# Side-chain replacements in a nanobody directed at the ribonuclease P protein

The target is the protein component of ribonuclease P from Gammaproteobacteria: MIKISQKFIKSSRIQRAEDFRKTFQQGEKQKRGGLVVYVKPNDLGFARVGLVISKKIVPNAINRNRLKRLIRESFRLNQQRLPDVDIIVVVTRRSLYNNQVFLCDLDKQWSSLAISYNRA

The starting binder is a nanobody (VHH): EVQLVESGGGVVQPGRSLRLSCAASGFLLRFYSMHWVRQAPGKGLEWIGNIGATGSTNYNPSLKSLVTISRDDSTNTLYLQMNSLRAEDTAIYYCARIRPLRPDNAYWGKGTLVTVSS

Folding the sequences together gives this model.
């Protein structure tokens, strides 16, 4: 019998500040539109996500919270096809899309990551 | 698209060593937890160990001193080194990509038979 089952499922968010910092500093960078992602392997067996949305880039708090919700939900729906990596999503453009355009851009980012890290 | 092909099995004398290979295609194995599992005749599956994306390894405590898991990222190949083989190590050996949150989404090779016999 395979003995995999007794570990508690870890949060899908990068929780430790050190893990967040290492991913940001040491991770592989990929740009797409107003998004930059940093990607670093982990040993957890699933992908995790961290967010960087600065007040300098997105001054309105309501808009920052909206973008955080969109990124987290998009990640949740795509997590299964992503490899065992920690991903930091950085919003780098002041211009904000409507929700559907932003979600489309996120999905393209997840697809690009899935292709890049599953190609053999 | 995802495929795992084990090789290196065969008949080997007791006390000898053997290295099994698992060629992966359709994904980069270095980004997933990869596992070795064996099944002796008439028995259930026995977990041997894994290697995680960072290269960290874990082993079944009963086999820990006898096995080593490694990989070669340039050839996308997983390895199982087995030492001091005994008749009880006769089994079909499988490599697998298993994700703890979705074990129903696992990928398995067809296996390679190792027979330890004089």
């Amino acid at each position: 019998m395979i003995k995999i089952s007794q570990k508690f499922i870890k949060s899908s968010r990068i929780q430790r500040a050190e893990d967040f910092r290492k991913t940001f500093q040491q991770g592989e960078k990929q740009k797409r539109g107003g998004l930059v992602v940093y990607v670093k392997p982990n040993d957890l067996g699933f992908a995790r996500v961290g967010l960087v949305i600065s007040k300098k880039i997105v001054p309105n708090a309501i808009n920052r919270n909206r973008l955080k919700r969109l990124i987290r939900e998009s990640f949740r729906l795509n997590q299964q096809r992503l490899p065992d990596v920690d991903i930091i999503v950085v919003v780098t453009r002041r211009s904000l899309y409507n929700n559907q355009v932003f979600l489309c851009d996120l999905d393209k980012q997840w697809s690009s990551l899935a292709i890049s890290y599953n190609r053999a | 698209e995802v495929q795992l092909v084990e090789s290196g099995g065969g008949v080997v004398q007791p006390g000898r060593s053997l290295r099994l290979s698992c060629a992966a295609s359709g994904f980069l194995l270095r980004f997933y937890s990869m596992h070795w599992v064996r099944q002796a005749p008439g028995k259930g599956l026995e977990w041997i160990g894994n290697i995680g994306a960072t290269g960290s390894t874990n082993y079944n405590p009963s086999l820990k001193s006898l096995v080593t898991i490694s990989r070669d990222d340039s050839t996308n190949t997983l390895y199982l080194q087995m030492n001091s083989l005994r008749a009880e190590d006769t089994a079909i050996y499988y490599c697998a990509r298993i994700r703890p949150l979705r074990p129903d989404n696992a990928y398995w090779g067809k296996g390679t038979l190792v027979t330890v016999s004089s």

The site takes in the target's Pro41 to Phe46 segment, which is mostly loop, the helix end and loop from Gln79 to Asp84, and both chain termini. All three of the nanobody's complementarity-determining regions (CDRs) face this surface, while its framework meets the target's N-terminus. Residues are numbered sequentially along each chain, without an antibody numbering scheme.

Every structure and every judgment of binding here comes from calculation, not from experiment. Each mutant carries replacements in the binder and is compared with the template, meaning the best design up to that point.

## 1. p.Thr54Ala + p.Leu101Asn

In CDR2, Thr54 rests against target Asn42 and Asp43 and hydrogen-bonds to the latter. In CDR3, Leu101 lies against target Ile9 and Phe46. The mutant is a better predicted binder and becomes the template.

Binder Ala53 and Ala54 now form main-chain hydrogen bonds with target Asn42, and the backbone of binder Gly55 and Ser56 engages target Asp43. Asn101 only grazes the target. A smaller residue at 54 may let CDR2 settle closer, although neither replacement is tested alone.

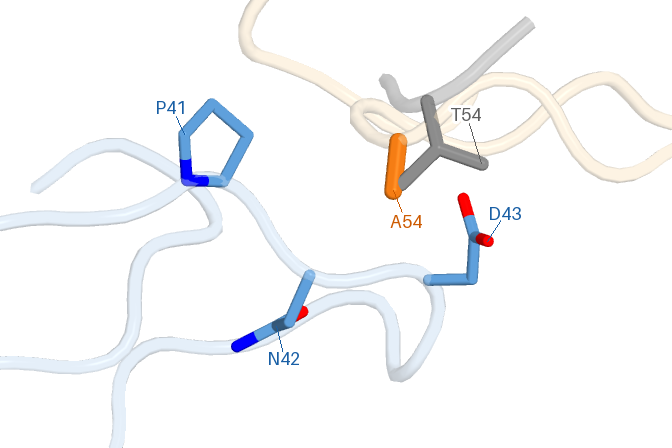
The p.Thr54Ala replacement beside target Pro41, Asn42 and Asp43, with the old side chain in gray, the new one in orange and target residues in blue. Each close-up shows one of several predicted models, with close polar atoms joined by dashes; the text counts only contacts that most of the models share.

## 2. p.Ser33Asn + p.Ser56Asp

Ser33 of CDR1 bonds through its backbone to target Asp84, while binder Ser56 uses both backbone and hydroxyl to hold target Asp43. The modelled interaction gets weaker, and the template stays.

Both backbone bonds survive, but Asp56 loses the side-chain bond and brings a negative charge close to target Asp43. Repulsion is a likely cost, and Asn33 may add to it.

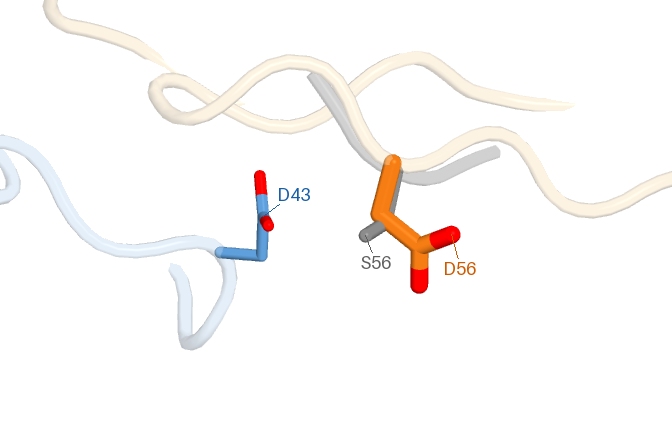
The p.Ser56Asp replacement next to target Asp43.

## 3. p.His35Val + p.Ser56Asn

Binder His35 has no lasting contact with the target, whereas Ser56 hydrogen-bonds to target Asp43. The calculation disfavors this pair.

Asn56 keeps the same kinds of contact as serine, and Val35 remains out of steady contact, so the interface offers no clear explanation. Position 35 might act indirectly, by supporting the binder's loops.

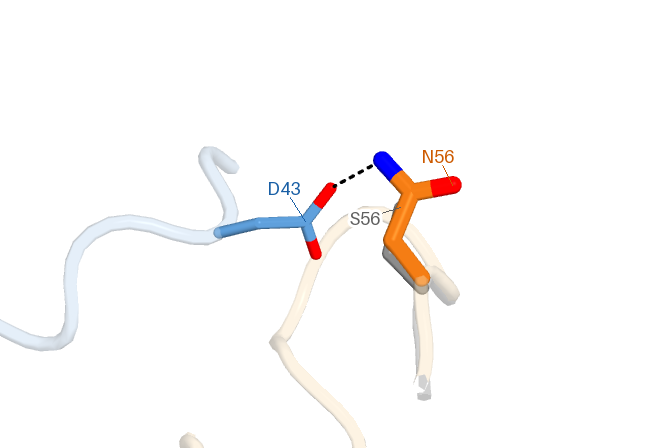
The p.Ser56Asn replacement next to target Asp43.

## 4. p.Tyr32Asn + p.Asn58Gln

Tyr32 of CDR1 lies against target Pro83 and Asn118 and hydrogen-bonds to the latter. Binder Asn58 has no regular partner on the target. The result is a poorer predicted binder.

Asn32 only brushes the surface, Gln58 gains nothing, and binder Arg99 loses a bond to the backbone of target Gly45. Asparagine is probably too short to fill the space that the ring occupies.

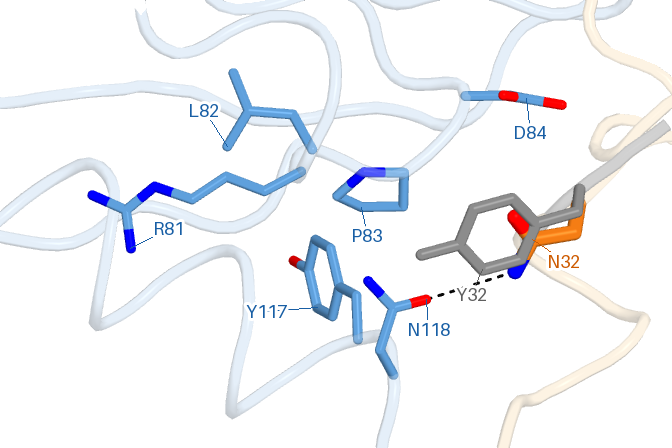
The p.Tyr32Asn replacement among target Pro83, Asp84, Tyr117 and Asn118.

## 5. p.Pro100Met

Pro100 of CDR3 sits against target Gly45 and Phe46. With methionine here the modelled interaction gets stronger, and the replacement is carried forward.

Met100 contacts target Ile4, Leu44 and Gly45 and makes a main-chain hydrogen bond with that glycine. Binder Arg99 trades its own bond to target Gly45 for contact with target Phe46. Proline has no backbone NH, so the gain plausibly comes from supplying that donor along with a longer, flexible nonpolar side chain.

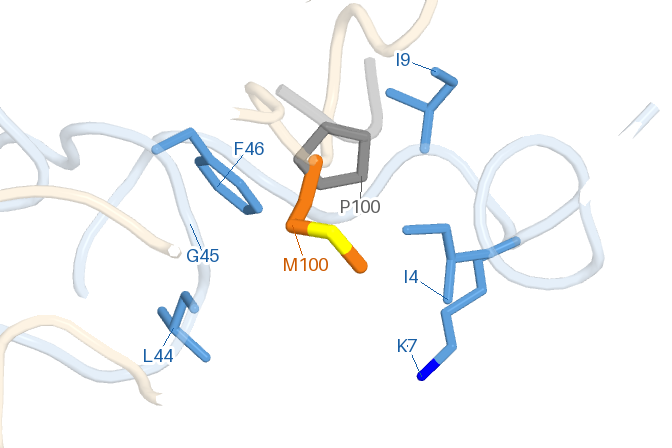
The p.Pro100Met replacement with target Ile4, Leu44, Gly45 and Phe46.

## 6. p.Leu28Arg + p.Arg99Lys

Leu28 of CDR1 touches target Tyr117 and Arg119. Arg99 of CDR3 leans on target Phe46, hydrogen-bonds to target Gln80 and Leu82, and forms a salt bridge with target Asp84. Favored by the calculation, this mutant becomes the template.

Arg28 extends along the target's tail from Tyr117 to Ala120. Lys99 retains just the salt bridge and the bond to the backbone of target Leu82, and binder Met100 leaves target Ile4. Wider coverage of the tail may account for the gain, or lysine may fit more easily; the two effects cannot be separated.

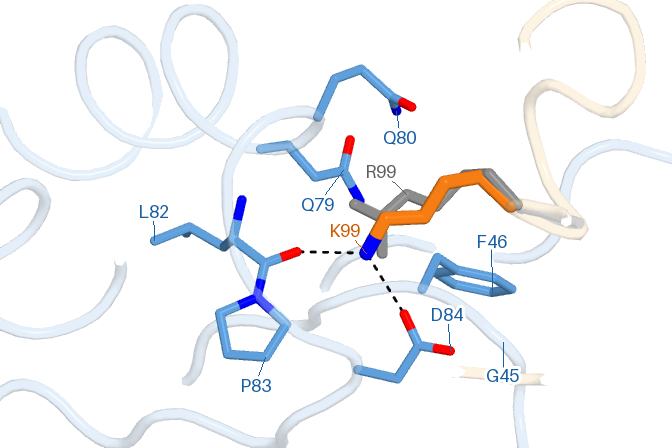
The p.Arg99Lys replacement with target Phe46, Gln80, Leu82 and Asp84.

## 7. p.Tyr32Ile + p.Ala53Val

Binder Tyr32 spans target Pro83 and Asn118, and the backbone of binder Ala53 bonds to target Asn42 and Asp43. The mutant is a far poorer predicted binder.

The complex cannot be modelled reliably, so no new contacts can be assigned. Losing the ring and crowding CDR2 with a branched side chain are both possible causes.

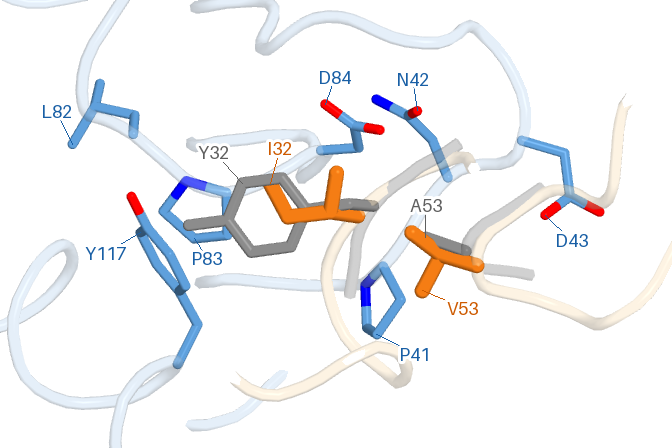
The p.Tyr32Ile + p.Ala53Val replacements with target Asn42, Asp43, Pro83 and Asp84.

## 8. p.Asn101Phe

In the template, Asn101 touches target Phe46 and hydrogen-bonds to target Gln80. The modelled interaction gets much weaker.

Phe101 leaves both partners for target Ile4 and Phe8, and the binder's placement shifts. This new nonpolar contact apparently cannot compensate, which suggests that a compact polar residue suits the position better.

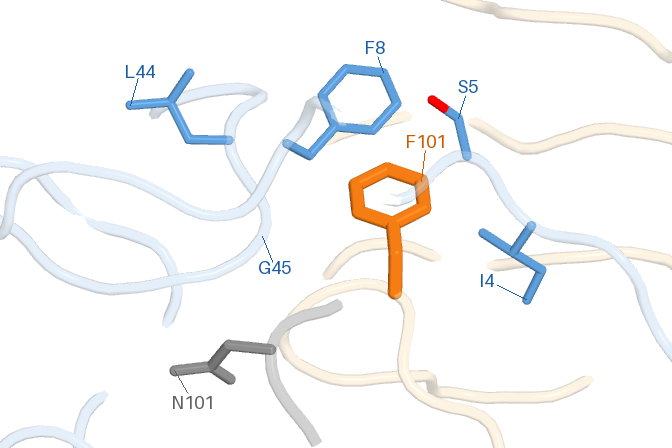
The p.Asn101Phe replacement near target Ile4 and Phe8, with the old binder superimposed on the new pose.

## 9. p.Tyr32Leu

This single replacement exchanges the binder's phenol ring, which meets target Pro83 and Asn118, for an aliphatic group. It is strongly disfavored by the calculation.

Leu32 makes only glancing contact with target Pro83 and Asp84, and CDR3 gives up some of its packing while finding other partners. Hydrophobicity alone seems insufficient without tyrosine's reach and its hydrogen bond to target Asn118.

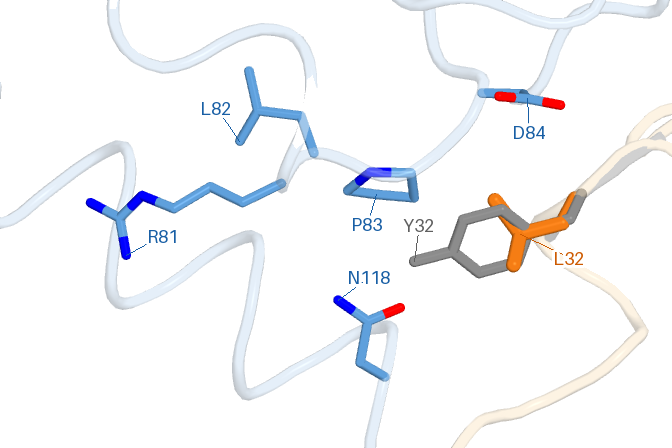
The p.Tyr32Leu replacement with target Pro83, Asp84 and Asn118.

## 10. p.Arg28Thr + p.Ala53Pro

Binder Arg28 runs along target Tyr117 to Ala120, while Ala53 offers its backbone to target Asn42 and Asp43. A much poorer predicted binder results.

Thr28 bonds to the backbone of target Tyr117 and Arg119 but lacks arginine's broad packing. Pro53 presses against target Asp43 and Asp84, and neither it nor binder Ala54 bonds to target Asn42. Proline's rigidity and missing NH probably disturb CDR2, though the shorter residue at 28 may also count.

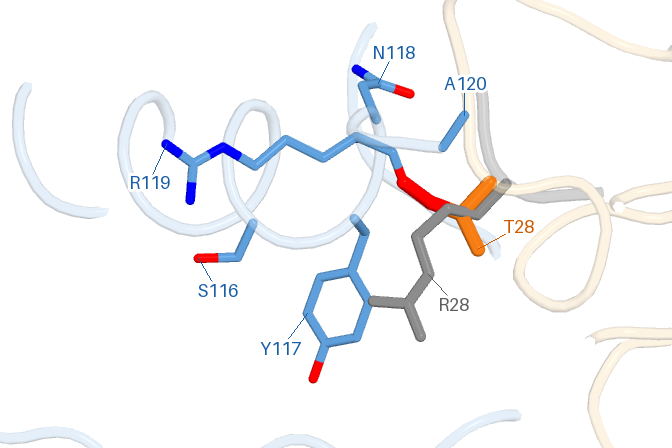
The p.Arg28Thr replacement alongside target Ser116 to Ala120.

## 11. p.Ser33Gly

Binder Ser33 engages target Asp84 through its backbone alone. Without the side chain, the modelled interaction gets weaker.

Gly33 preserves that bond, so the contacts do not explain the decline. Glycine's extra flexibility might leave CDR1 less well organized.

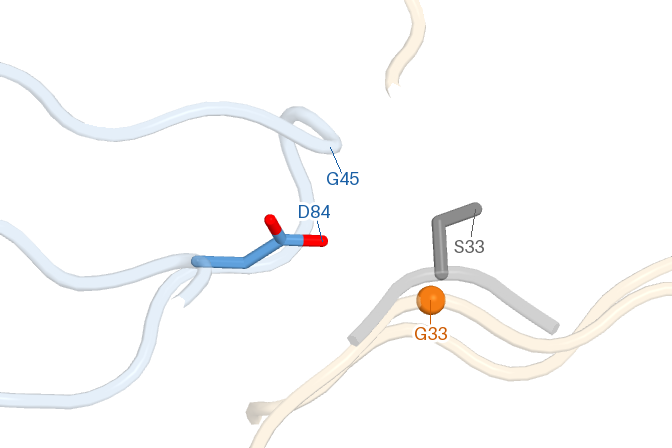
The p.Ser33Gly replacement with target Gly45 and Asp84.

## 12. p.Ala54Leu

Binder Ala54 touches target Asn42 and makes backbone bonds to it and to target Asp43. The calculation finds little to choose between mutant and template, so alanine stays.

Leu54 spreads over target Pro41, Asn42 and Asp43, but the main-chain bonds from binder positions 53 and 54 to target Asn42 disappear. Added packing seems roughly to offset lost hydrogen bonding.

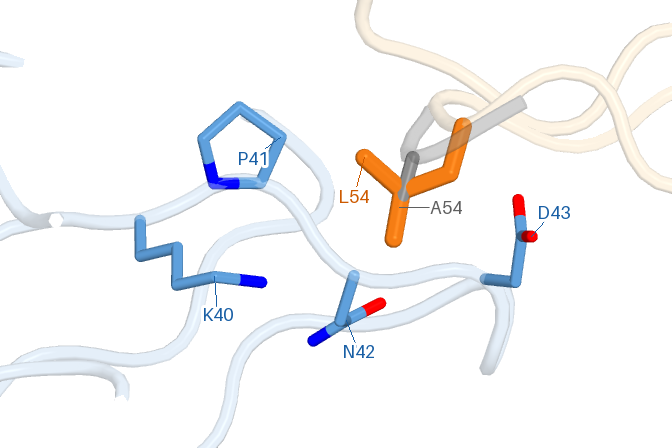
The p.Ala54Leu replacement beside target Lys40 to Asp43.

## 13. p.Tyr32Ala

Here the binder side chain that bridges target Pro83 and Asn118 is shortened to a methyl group. The modelled interaction becomes far weaker.

Ala32 scarcely reaches target Asp84. Binder Lys99 loses its salt bridge to that aspartate and its bond to target Leu82, although new bonds form, including one from binder Arg97 to target Asn118. The tyrosine may therefore help to seat CDR3 as well as making contacts of its own.

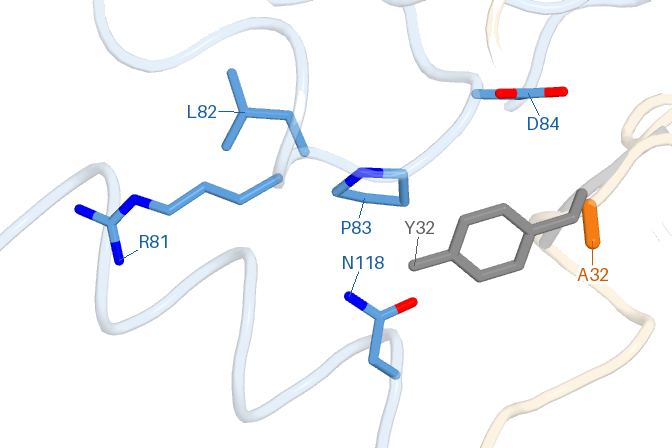
The p.Tyr32Ala replacement with target Leu82, Pro83, Asp84 and Asn118.

## 14. p.Ala54Leu + p.Arg102Leu

Binder Ala54 bonds to target Asn42 and Asp43, and Arg102 of CDR3 rests on target Gln80. The calculation heavily disfavors the combination.

Leu54 makes the same contacts as in mutant 12, Leu102 still touches target Gln80, and binder Gly55 loses its bond to target Asp43. Since p.Ala54Leu alone is about neutral, the penalty probably arises from p.Arg102Leu or from the pairing. Leucine may be ill suited to a polar neighbor, but the contacts at 102 reveal no cause.

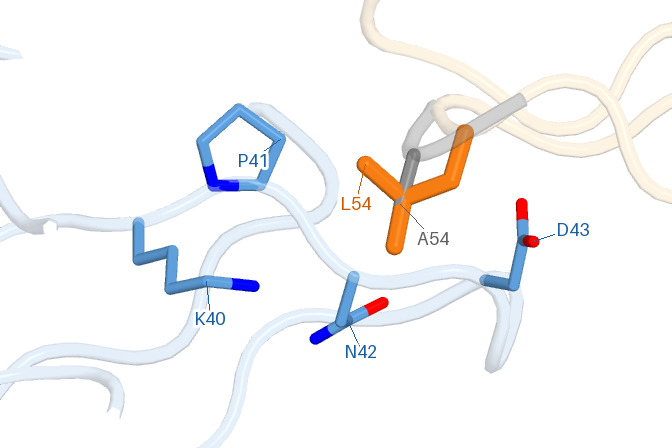
The p.Ala54Leu replacement in this double mutant, with target Pro41, Asn42 and Asp43.

## 15. p.Ala53Phe + p.Arg102Tyr

Aromatic residues replace binder Ala53, which bonds to target Asn42 and Asp43, and binder Arg102, which contacts target Gln80. This mutant is a poorer predicted binder.

Tyr102 stays against target Gln80 and Phe53 reaches target Pro41, but CDR2 loses its main-chain pairing with target Asn42, and binder Gly55 releases target Asp43. Bulk at 53 likely displaces the loop, while the share due to Tyr102 is unresolved.

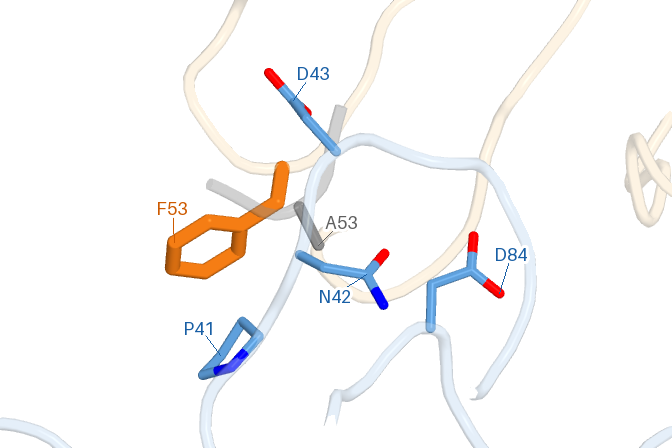
The p.Ala53Phe replacement with target Pro41, Asn42, Asp43 and Asp84.

## 16. p.Gly55Phe + p.Asn101Thr

The backbone of binder Gly55 bonds to target Asp43, while binder Asn101 touches target Phe46 and bonds to target Gln80. The modelled interaction gets much weaker, leaving the template unchanged.

Phe55 keeps the backbone bond but adds no packing. Thr101 retains contact with target Phe46 and loses the bond to target Gln80. Threonine's shorter reach, strain from replacing a loop glycine, or both may be responsible.

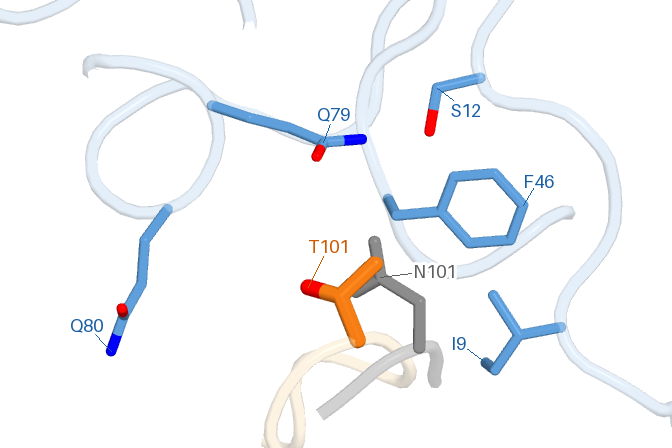
The p.Asn101Thr replacement with target Phe46, Gln79 and Gln80.

## The final design and what the target wants

The best design of the series is mutant 6, which carries p.Leu28Arg + p.Thr54Ala + p.Arg99Lys + p.Pro100Met + p.Leu101Asn. It is a far better predicted binder than the starting nanobody, and its interface is modelled with confidence.

Its sequence is: EVQLVESGGGVVQPGRSLRLSCAASGFRLRFYSMHWVRQAPGKGLEWIGNIGAAGSTNYNPSLKSLVTISRDDSTNTLYLQMNSLRAEDTAIYYCARIKMNRPDNAYWGKGTLVTVSS

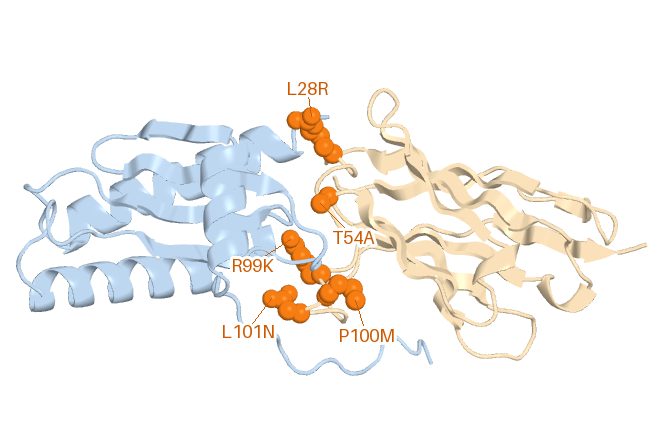
The whole final complex, with the target in pale blue, the binder in pale orange and the side chains that differ from the start as orange spheres.

In CDR1, the predictions most clearly favor tyrosine at 32, whose ring and hydroxyl span target Pro83 and Asn118. Every mutant with a smaller residue there is disfavored. Serine is preferred to glycine at binder position 33, and a long side chain such as arginine at 28 appears to suit the target's tail. Binder Phe31, which lies against target Pro41 and Tyr117, is never varied; nor are framework Leu45 and Trp108, which meet target Ile2.

In CDR2, the predictions favor small residues from 53 to 56, which let the main chain engage target Asn42 and Asp43. Position 54 tolerates leucine without gain. Bulk or proline at 53, a ring at 55 and a negative charge at 56 look best avoided, although that evidence comes only from paired replacements.

In CDR3, the favored pattern is a positive charge at 99 facing target Asp84, methionine in place of proline at 100 for backbone pairing with target Gly45, and a compact amide at 101 that reaches target Gln80. Phenylalanine at binder position 101 is strongly disfavored, and arginine at 102 appears worth keeping. Across this site, the calculations give no net reward for extra hydrophobic bulk that displaces existing hydrogen bonds.